# Fitting a minibinder to a YdhG-like protein

A tyrosine carried on a loop is the landmark of this site, which also takes in strands and helices. The target is a YdhG-like domain-containing protein from Actinomycetes, possibly one domain of it, and the binder is a 93-residue minibinder. Each mutation's effect is inferred from a predicted interface, so structures and outcomes alike are computed, not measured.

Target: MRKQPVPVEVENYFDDLLPAARAVLYPVIDAVRDAMPPGYELGMHFGMPGWVIPLTRYPKTYNGQPLAYVSLAAQKNYHSLYLMGLYSNPARDAAFRAEWAATGRALNMGKSCLRFRSLADVDLDIIARTVAGTSVHDYLGEYERIKHPS

Starting binder: GDDLVDEFVKLLKKVIRENENSEEIYKFLEKLEKNFKEFDDEELEKLAKKIVKDEKDVKEFLELLKQIKNYDDDDAKAMFMAIQLYLEFIPER

Predicted complex (target, then binder):
């Protein structure tokens, strides 16, 4: 599968990081890029690199910004991966947490924010499968149902 | 932590519904995400009053910001990032 080109503003974000942070985050972002379903576009949103559904595809967002699917933030004491497909779907969130627990690895996670300090803290296969598992079509359907519950 | 983010998102949804000012709210959140610890209480109050009209809501808004100030820069930044992402998923009226 061919990777999307990395926009210059995303490259600049990573170029400004310390080498130790890049060493952790490059394998994570590469795994996410490789697994990303069609239709999500990489860019800078909310001060962090992330994959979104562009406004040309879905303009009806609450904030007038492209709807975010996966976002990644480098921080001083840890890094964060936002998996919004888990936020939109409680069953998917539960499955992710169960699969992670089965590895024996600790999970440091808020609602949909996976926190990690090193590659030893994460299972890249689980992350990749999770990212690959929600098409644009399904994610938009979940978003619409959350916005308009019945 | 996560509860504080949820309370802030809930308040911001109310403010957006009442004032139809989502663009202003997101610009405000972006400023906070980048520079929160550099704002003093007077600056925060001025910014909040530009986007929040109800005096009771301004009070709650500032109380939540004061609570976030008790977190270190890393955690405060993460809270504002999460607020921006989660704000999209709260049900409409």
């Amino acid at each position: 599968m061919r990777k999307q080109p990395v926009p210059v503003e995303v490259e600049n974000y990573f170029d400004d990081l310390l080498p130790a942070a890049r060493a952790v985050l490059y394998p994570v972002i590469d795994a996410v890029r490789d697994a990303m379903p069609p239709g999500y576009e990489l860019g800078m949103h909310f001060g962090m690199p992330g994959w979104v559904i562009p406004l040309t595809r879905y303009p009806k967002t609450y904030n007038g910004q492209p709807l975010a699917y996966v976002s990644l933030a480098a921080q001083k004491n840890y890094h964060s991966l936002y998996l919004m497909g888990l936020y939109s779907n409680p069953a998917r969130d539960a499955a992710f947490r169960a699969e992670w627990a089965a590895t024996g690895r600790a999970l440091n996670m808020g609602k949909s924010c996976l926190r990690f300090r090193s590659l030893a803290d994460v299972d890249l296969d689980i992350i990749a499968r999770t990212v690959a598992g929600t098409s644009v079509h399904d994610y938009l359907g979940e978003y619409e149902r959350i916005k308009h519950p019945s | 932590g996560d509860d504080l983010v949820d309370e802030f998102v809930k308040l911001l949804k109310k403010v957006i519904r009442e004032n139809e000012n989502s663009e202003e709210i997101y610009k405000f959140l972006e400023k906070l995400e980048k520079n929160f610890k550099e704002f003093d209480d007077e600056e925060l109050e001025k910014l909040a009053k530009k986007i929040v009209k109800d005096e009771k809501d301004v009070k709650e808004f500032l109380e939540l910001l004061k609570q976030i100030k008790n977190y270190d820069d890393d955690d405060a930044k993460a809270m504002f990032m999460a607020i921006q992402l989660y704000l999209e998923f709260i049900p409409e009226r």

That tyrosine is target Y62, met by binder I16 and E88. Most contacts come from the binder's fifth helix and the loop after it. Each candidate is built on the incumbent, the best design so far, beginning with this one.

## 1. D75P + E88V

In this variant, predicted recognition of the target is far poorer, and the starting design stays. Binder E88 had hydrogen-bonded to target Y62, N63 and Y143; valine merely rests against Y143. Proline gives up D75's hydrogen bond to target Y78, and the binder shifts. Either the lost polar network or a proline in the helix could be responsible.

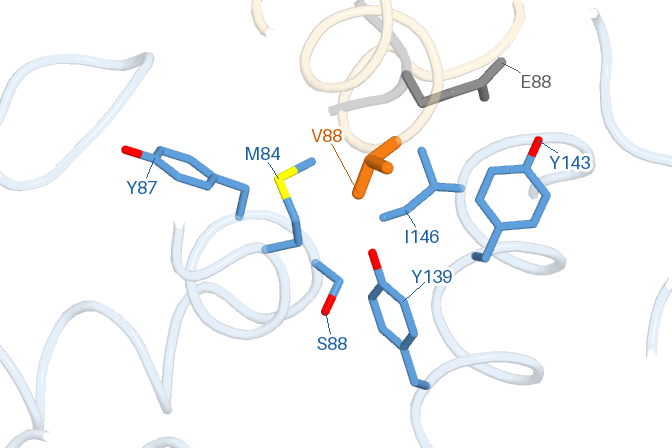
E88V, with the old binder overlaid on the new pose, the old side chain gray, the new one orange, and target residues including Y87, Y139 and Y143 blue. These views use one predicted model apiece and draw its polar contacts as dashes; the description keeps to bonds found in a majority of the models.

## 2. A78S + M81F

With these mutations, the binder is expected to grip about as tightly as the incumbent, so neither is kept. Serine adds a side-chain hydrogen bond to target Y82. Phenylalanine retains methionine's contacts with target M48 and A73 and also reaches Y82. The added contacts bring no evident gain.

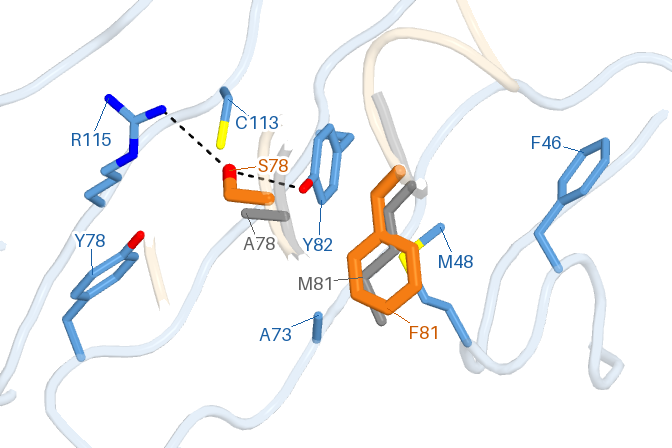
M81F and A78S, with target residues including M48, A73 and Y82.

## 3. Y86R

Placed in the incumbent, Y86R seems inconsequential for predicted binding and is set aside. On helix 5, the tyrosine lies against target M84 and Y87. Arginine keeps Y87 and exchanges M84 for K111, its long aliphatic stem perhaps standing in for the ring.

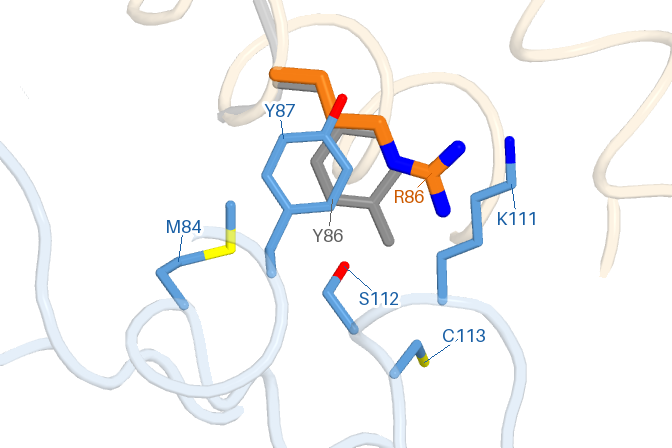
Y86R, with target M84, Y87 and K111.

## 4. Y86L

Modelled recognition is intact in the Y86L variant, and the incumbent stands. Like arginine, leucine leaves target M84 and sits against Y87 and K111. An aromatic ring therefore appears optional here.

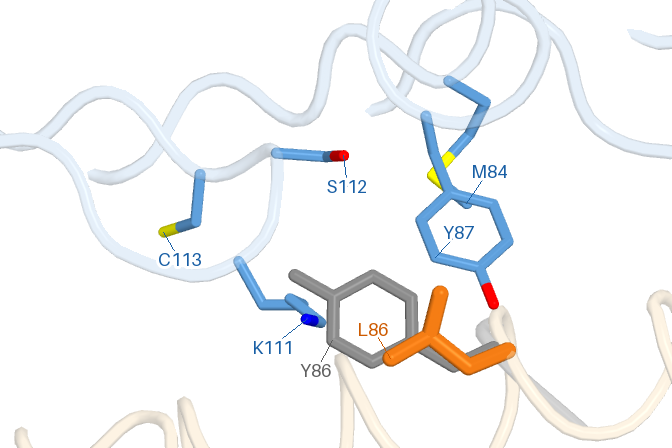
Y86L, with target M84, Y87 and K111.

## 5. Y86D

Once Y86D is made, the predicted grip loosens, so tyrosine stays. Aspartate gains a hydrogen bond to target Y87 and a salt bridge to K111, but binder D6 no longer packs against that lysine. Losing target M84 cannot be the whole explanation, since arginine and leucine lose it too. Probably a short carboxylate offers too little nonpolar surface and is costly to strip of water.

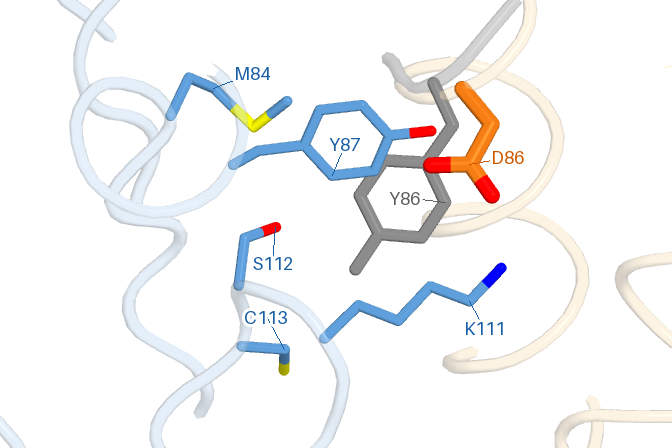
Y86D, with target M84, Y87 and K111.

## 6. I16V

This mutation appears to make no real difference to computed binding and is not retained. Valine, on helix 1, meets target Y62 as isoleucine does, so that contact survives a side chain one carbon smaller.

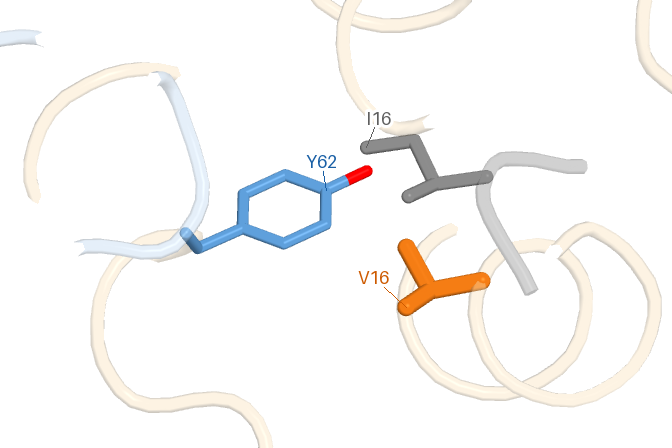
I16V, with target Y62.

## 7. A82M + P91W

Predicted recognition is essentially unchanged in this candidate, and the incumbent remains. Methionine on helix 5 reaches target Y82 and S112, where alanine only grazed Y82. In the binder's last loop, tryptophan trades proline's contact with target P149 for Y62 and K147. It gains a backbone hydrogen bond to K147 while binder E92 loses its own, so gains and losses may cancel.

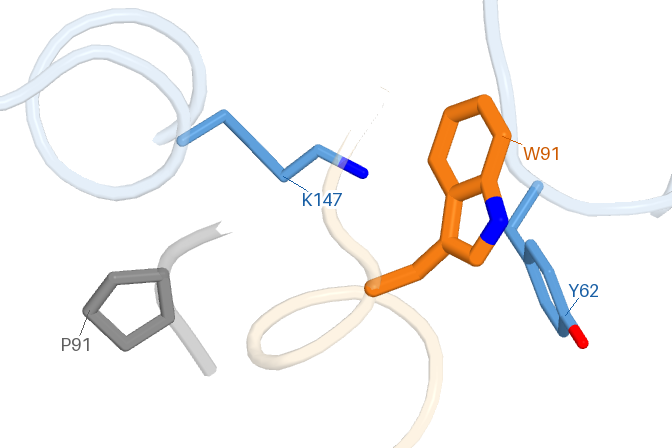
P91W, with target Y62 and K147 and the old binder overlaid on the new pose.

## 8. L87D

With L87D, the binder is expected to hold the target more loosely, and leucine is retained. This helix 5 leucine only brushes target Y62, whereas aspartate hydrogen-bonds to target N63. Binder D2 loses its salt bridge to target R115, but that also happens in neutral candidates. The contacts do not explain the decline; aspartate's poor fit to helices might.

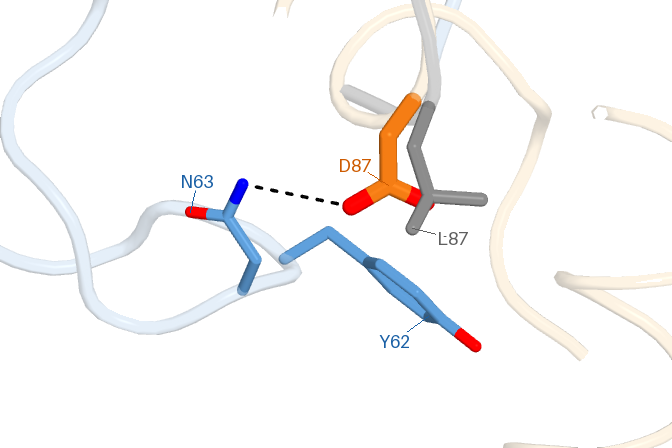
L87D, with target Y62 and N63.

## 9. K13T + P91E

This pair seems neutral for predicted binding and is dropped. Neither lysine nor threonine at binder position 13, on helix 1, makes a lasting target contact. Glutamate lies against target P149 as proline did, and its charge finds no partner.

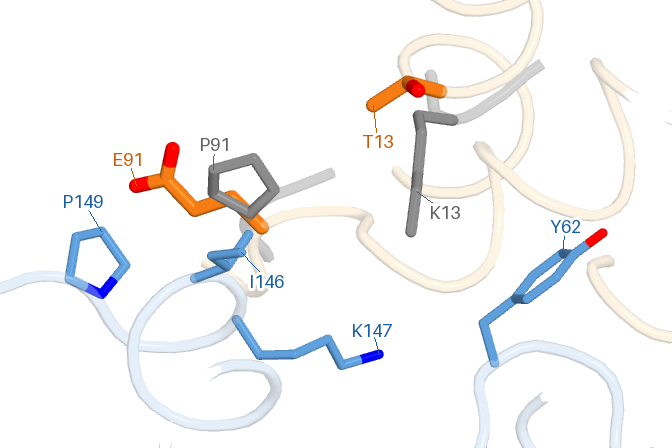
P91E and K13T, with target Y62, K147 and P149.

## 10. D75V

In the D75V variant, computed recognition holds steady, leaving the incumbent in place. Valine on helix 5 forfeits the hydrogen bond to target Y78 and only skims Q75 and Y78. That bond looks dispensable, which points to the proline or E88V as the trouble in candidate 1.

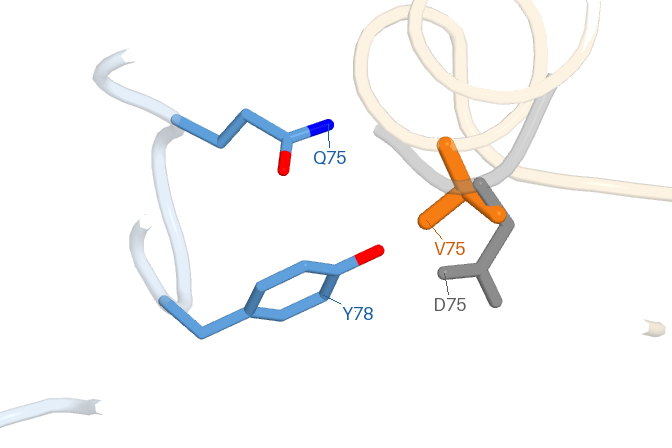
D75V, with target Q75 and Y78.

## 11. I16L

Once I16L is made, the binder is predicted to grip more tightly, and this becomes the incumbent. Curiously, leucine leaves target Y62 and scarcely reaches N63. The gains lie elsewhere: binder S22 hydrogen-bonds to the backbone of target N63, binder Y26 meets target Q65, and binder Y86 hydrogen-bonds to target S112. Unlike isoleucine and valine, leucine is not beta-branched, and it may let the helices settle differently.

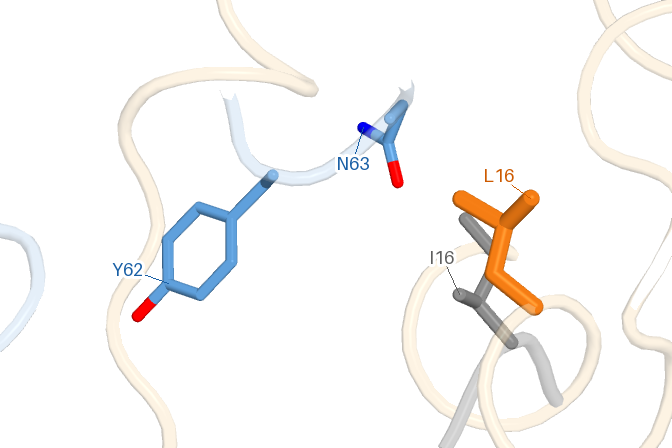
I16L, with target Y62 and N63.

## 12. E30Q + E88R

Added to the new incumbent, these mutations look unfavorable to predicted binding and are discarded. Arginine keeps a hydrogen bond to the backbone of target Y62, but abandons glutamate's contacts with T61 and N63 for F46 and Q65. Binder S22 and Y26 also lose their bonds to target N63. On helix 2, glutamine loses E30's faint contact with target F46 and G47. Disruption around the target's Y62 loop is the likelier cause, though neither mutation is tested alone.

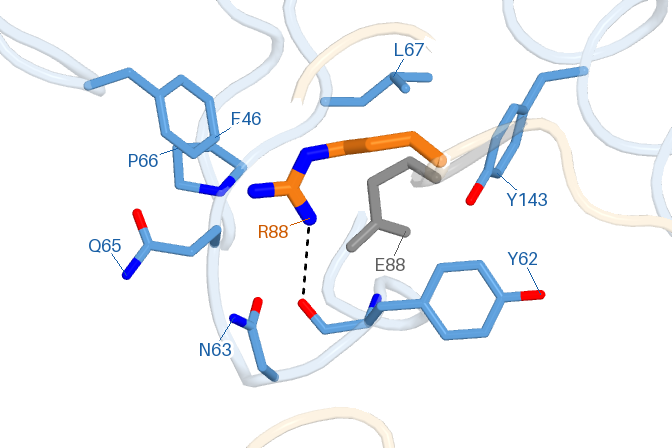
E88R, with target F46, Y62, N63, Q65 and Y143.

## 13. D6G + Y26M

Modelled recognition is poorer in this variant, so neither mutation goes forward. Glycine removes helix 1's salt bridge to target K111 and may loosen that helix. On helix 2, tyrosine had spanned target F46, N63 and Q65; methionine touches only N63, without the former hydrogen bond. Either loss could matter.

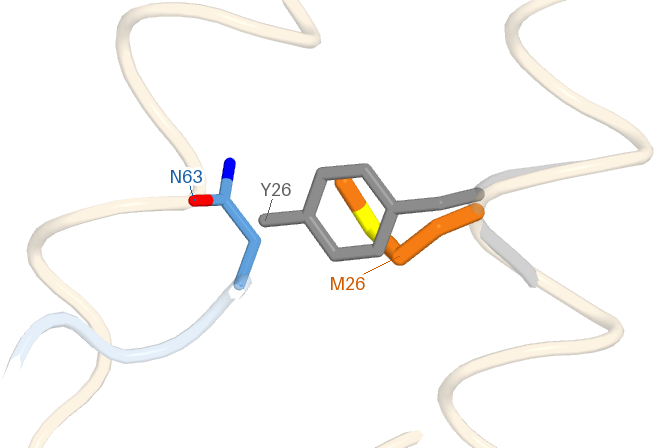
Y26M, with target N63 and the old binder overlaid on the new pose.

## 14. D74Q + Y86S

With this pair, the expected grip is weaker, and the incumbent stays. Binder D74 had hydrogen-bonded along the target loop from Q75 to Y78; the longer, neutral glutamine engages target A74 instead. Serine hardly reaches target Y87 and gives up tyrosine's contacts with M84, K111 and S112. The binder shifts, plausibly because both ends of helix 5 lose their footing.

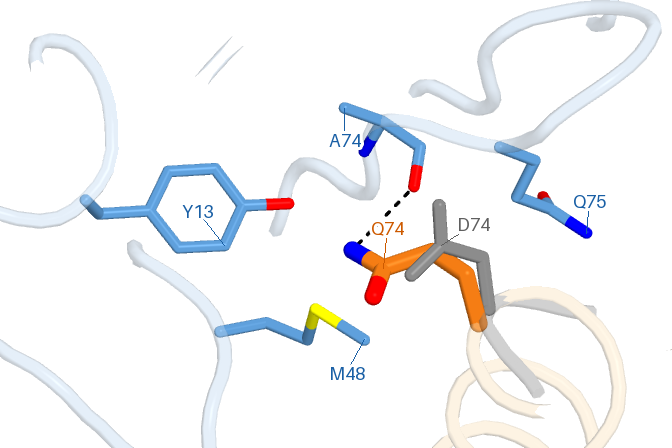
D74Q, with target M48, A74 and Q75 and the old binder overlaid on the new pose.

## 15. E33K + M81W

Together, these mutations seem favorable to predicted binding, and both are kept. Tryptophan preserves methionine's contacts with target M48, A73 and Y82, adds Q75, and hydrogen-bonds to the backbone of F46. Lysine on helix 2 bonds to that same backbone, which glutamate only skirted. Both new side chains can donate hydrogen bonds to a carbonyl, as the earlier phenylalanine could not. That may explain the gain, but the credit cannot be divided.

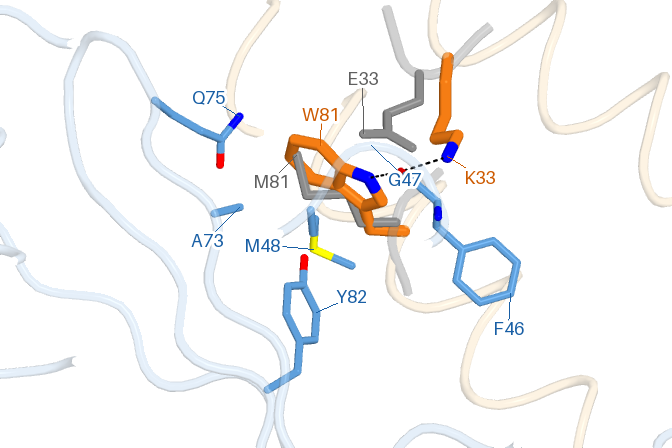
M81W and E33K, with target F46, M48, A73, Q75 and Y82.

## What this target wants

The best design is I16L + E33K + M81W, with a confidently modelled interface and predicted binding far better than the start.

Final binder: GDDLVDEFVKLLKKVLRENENSEEIYKFLEKLKKNFKEFDDEELEKLAKKIVKDEKDVKEFLELLKQIKNYDDDDAKAMFWAIQLYLEFIPER

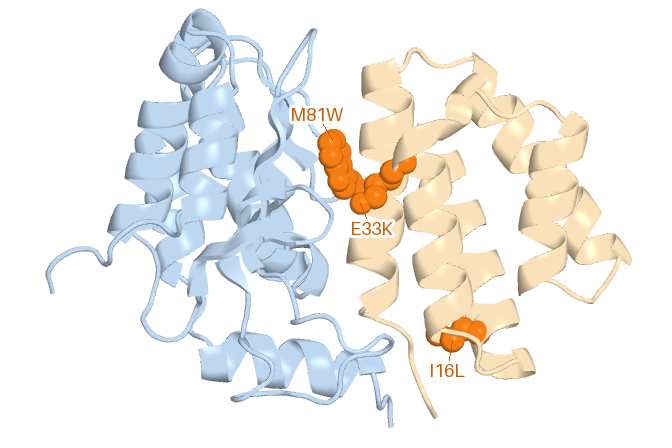
The final complex, with the target pale blue, the binder pale orange and side chains that differ from the start as orange spheres.

The predictions favor a nonpolar center on helix 5 and its following loop. Binder W81 covers the target's strands, L85 meets target F46, Y82 and M84, and F89 nestles among target L67, Y87, Y139 and Y143. L85 and F89 are never mutated, so their importance is inferred from contacts alone.

Around that center, they favor acidic binder residues: D74 at the target's Q75 to Y78 loop, E88 at its Y62 loop, and D6 opposite its K111. They also favor an aromatic at binder position 26 and the donors K33 and W81 facing the backbone of target F46. All these preferences come from paired mutations. Leucine at binder position 16 is the only gain isolated on its own.

Binder positions 13, 75 and 91 tolerate some change, and position 86 accepts tyrosine, leucine or arginine. The predictions argue against aspartate at 86 or 87 and, less certainly, against putting proline or glycine in the contact helices or replacing the acidic anchors. An added hydrogen bond or salt bridge does not by itself ensure better predicted binding.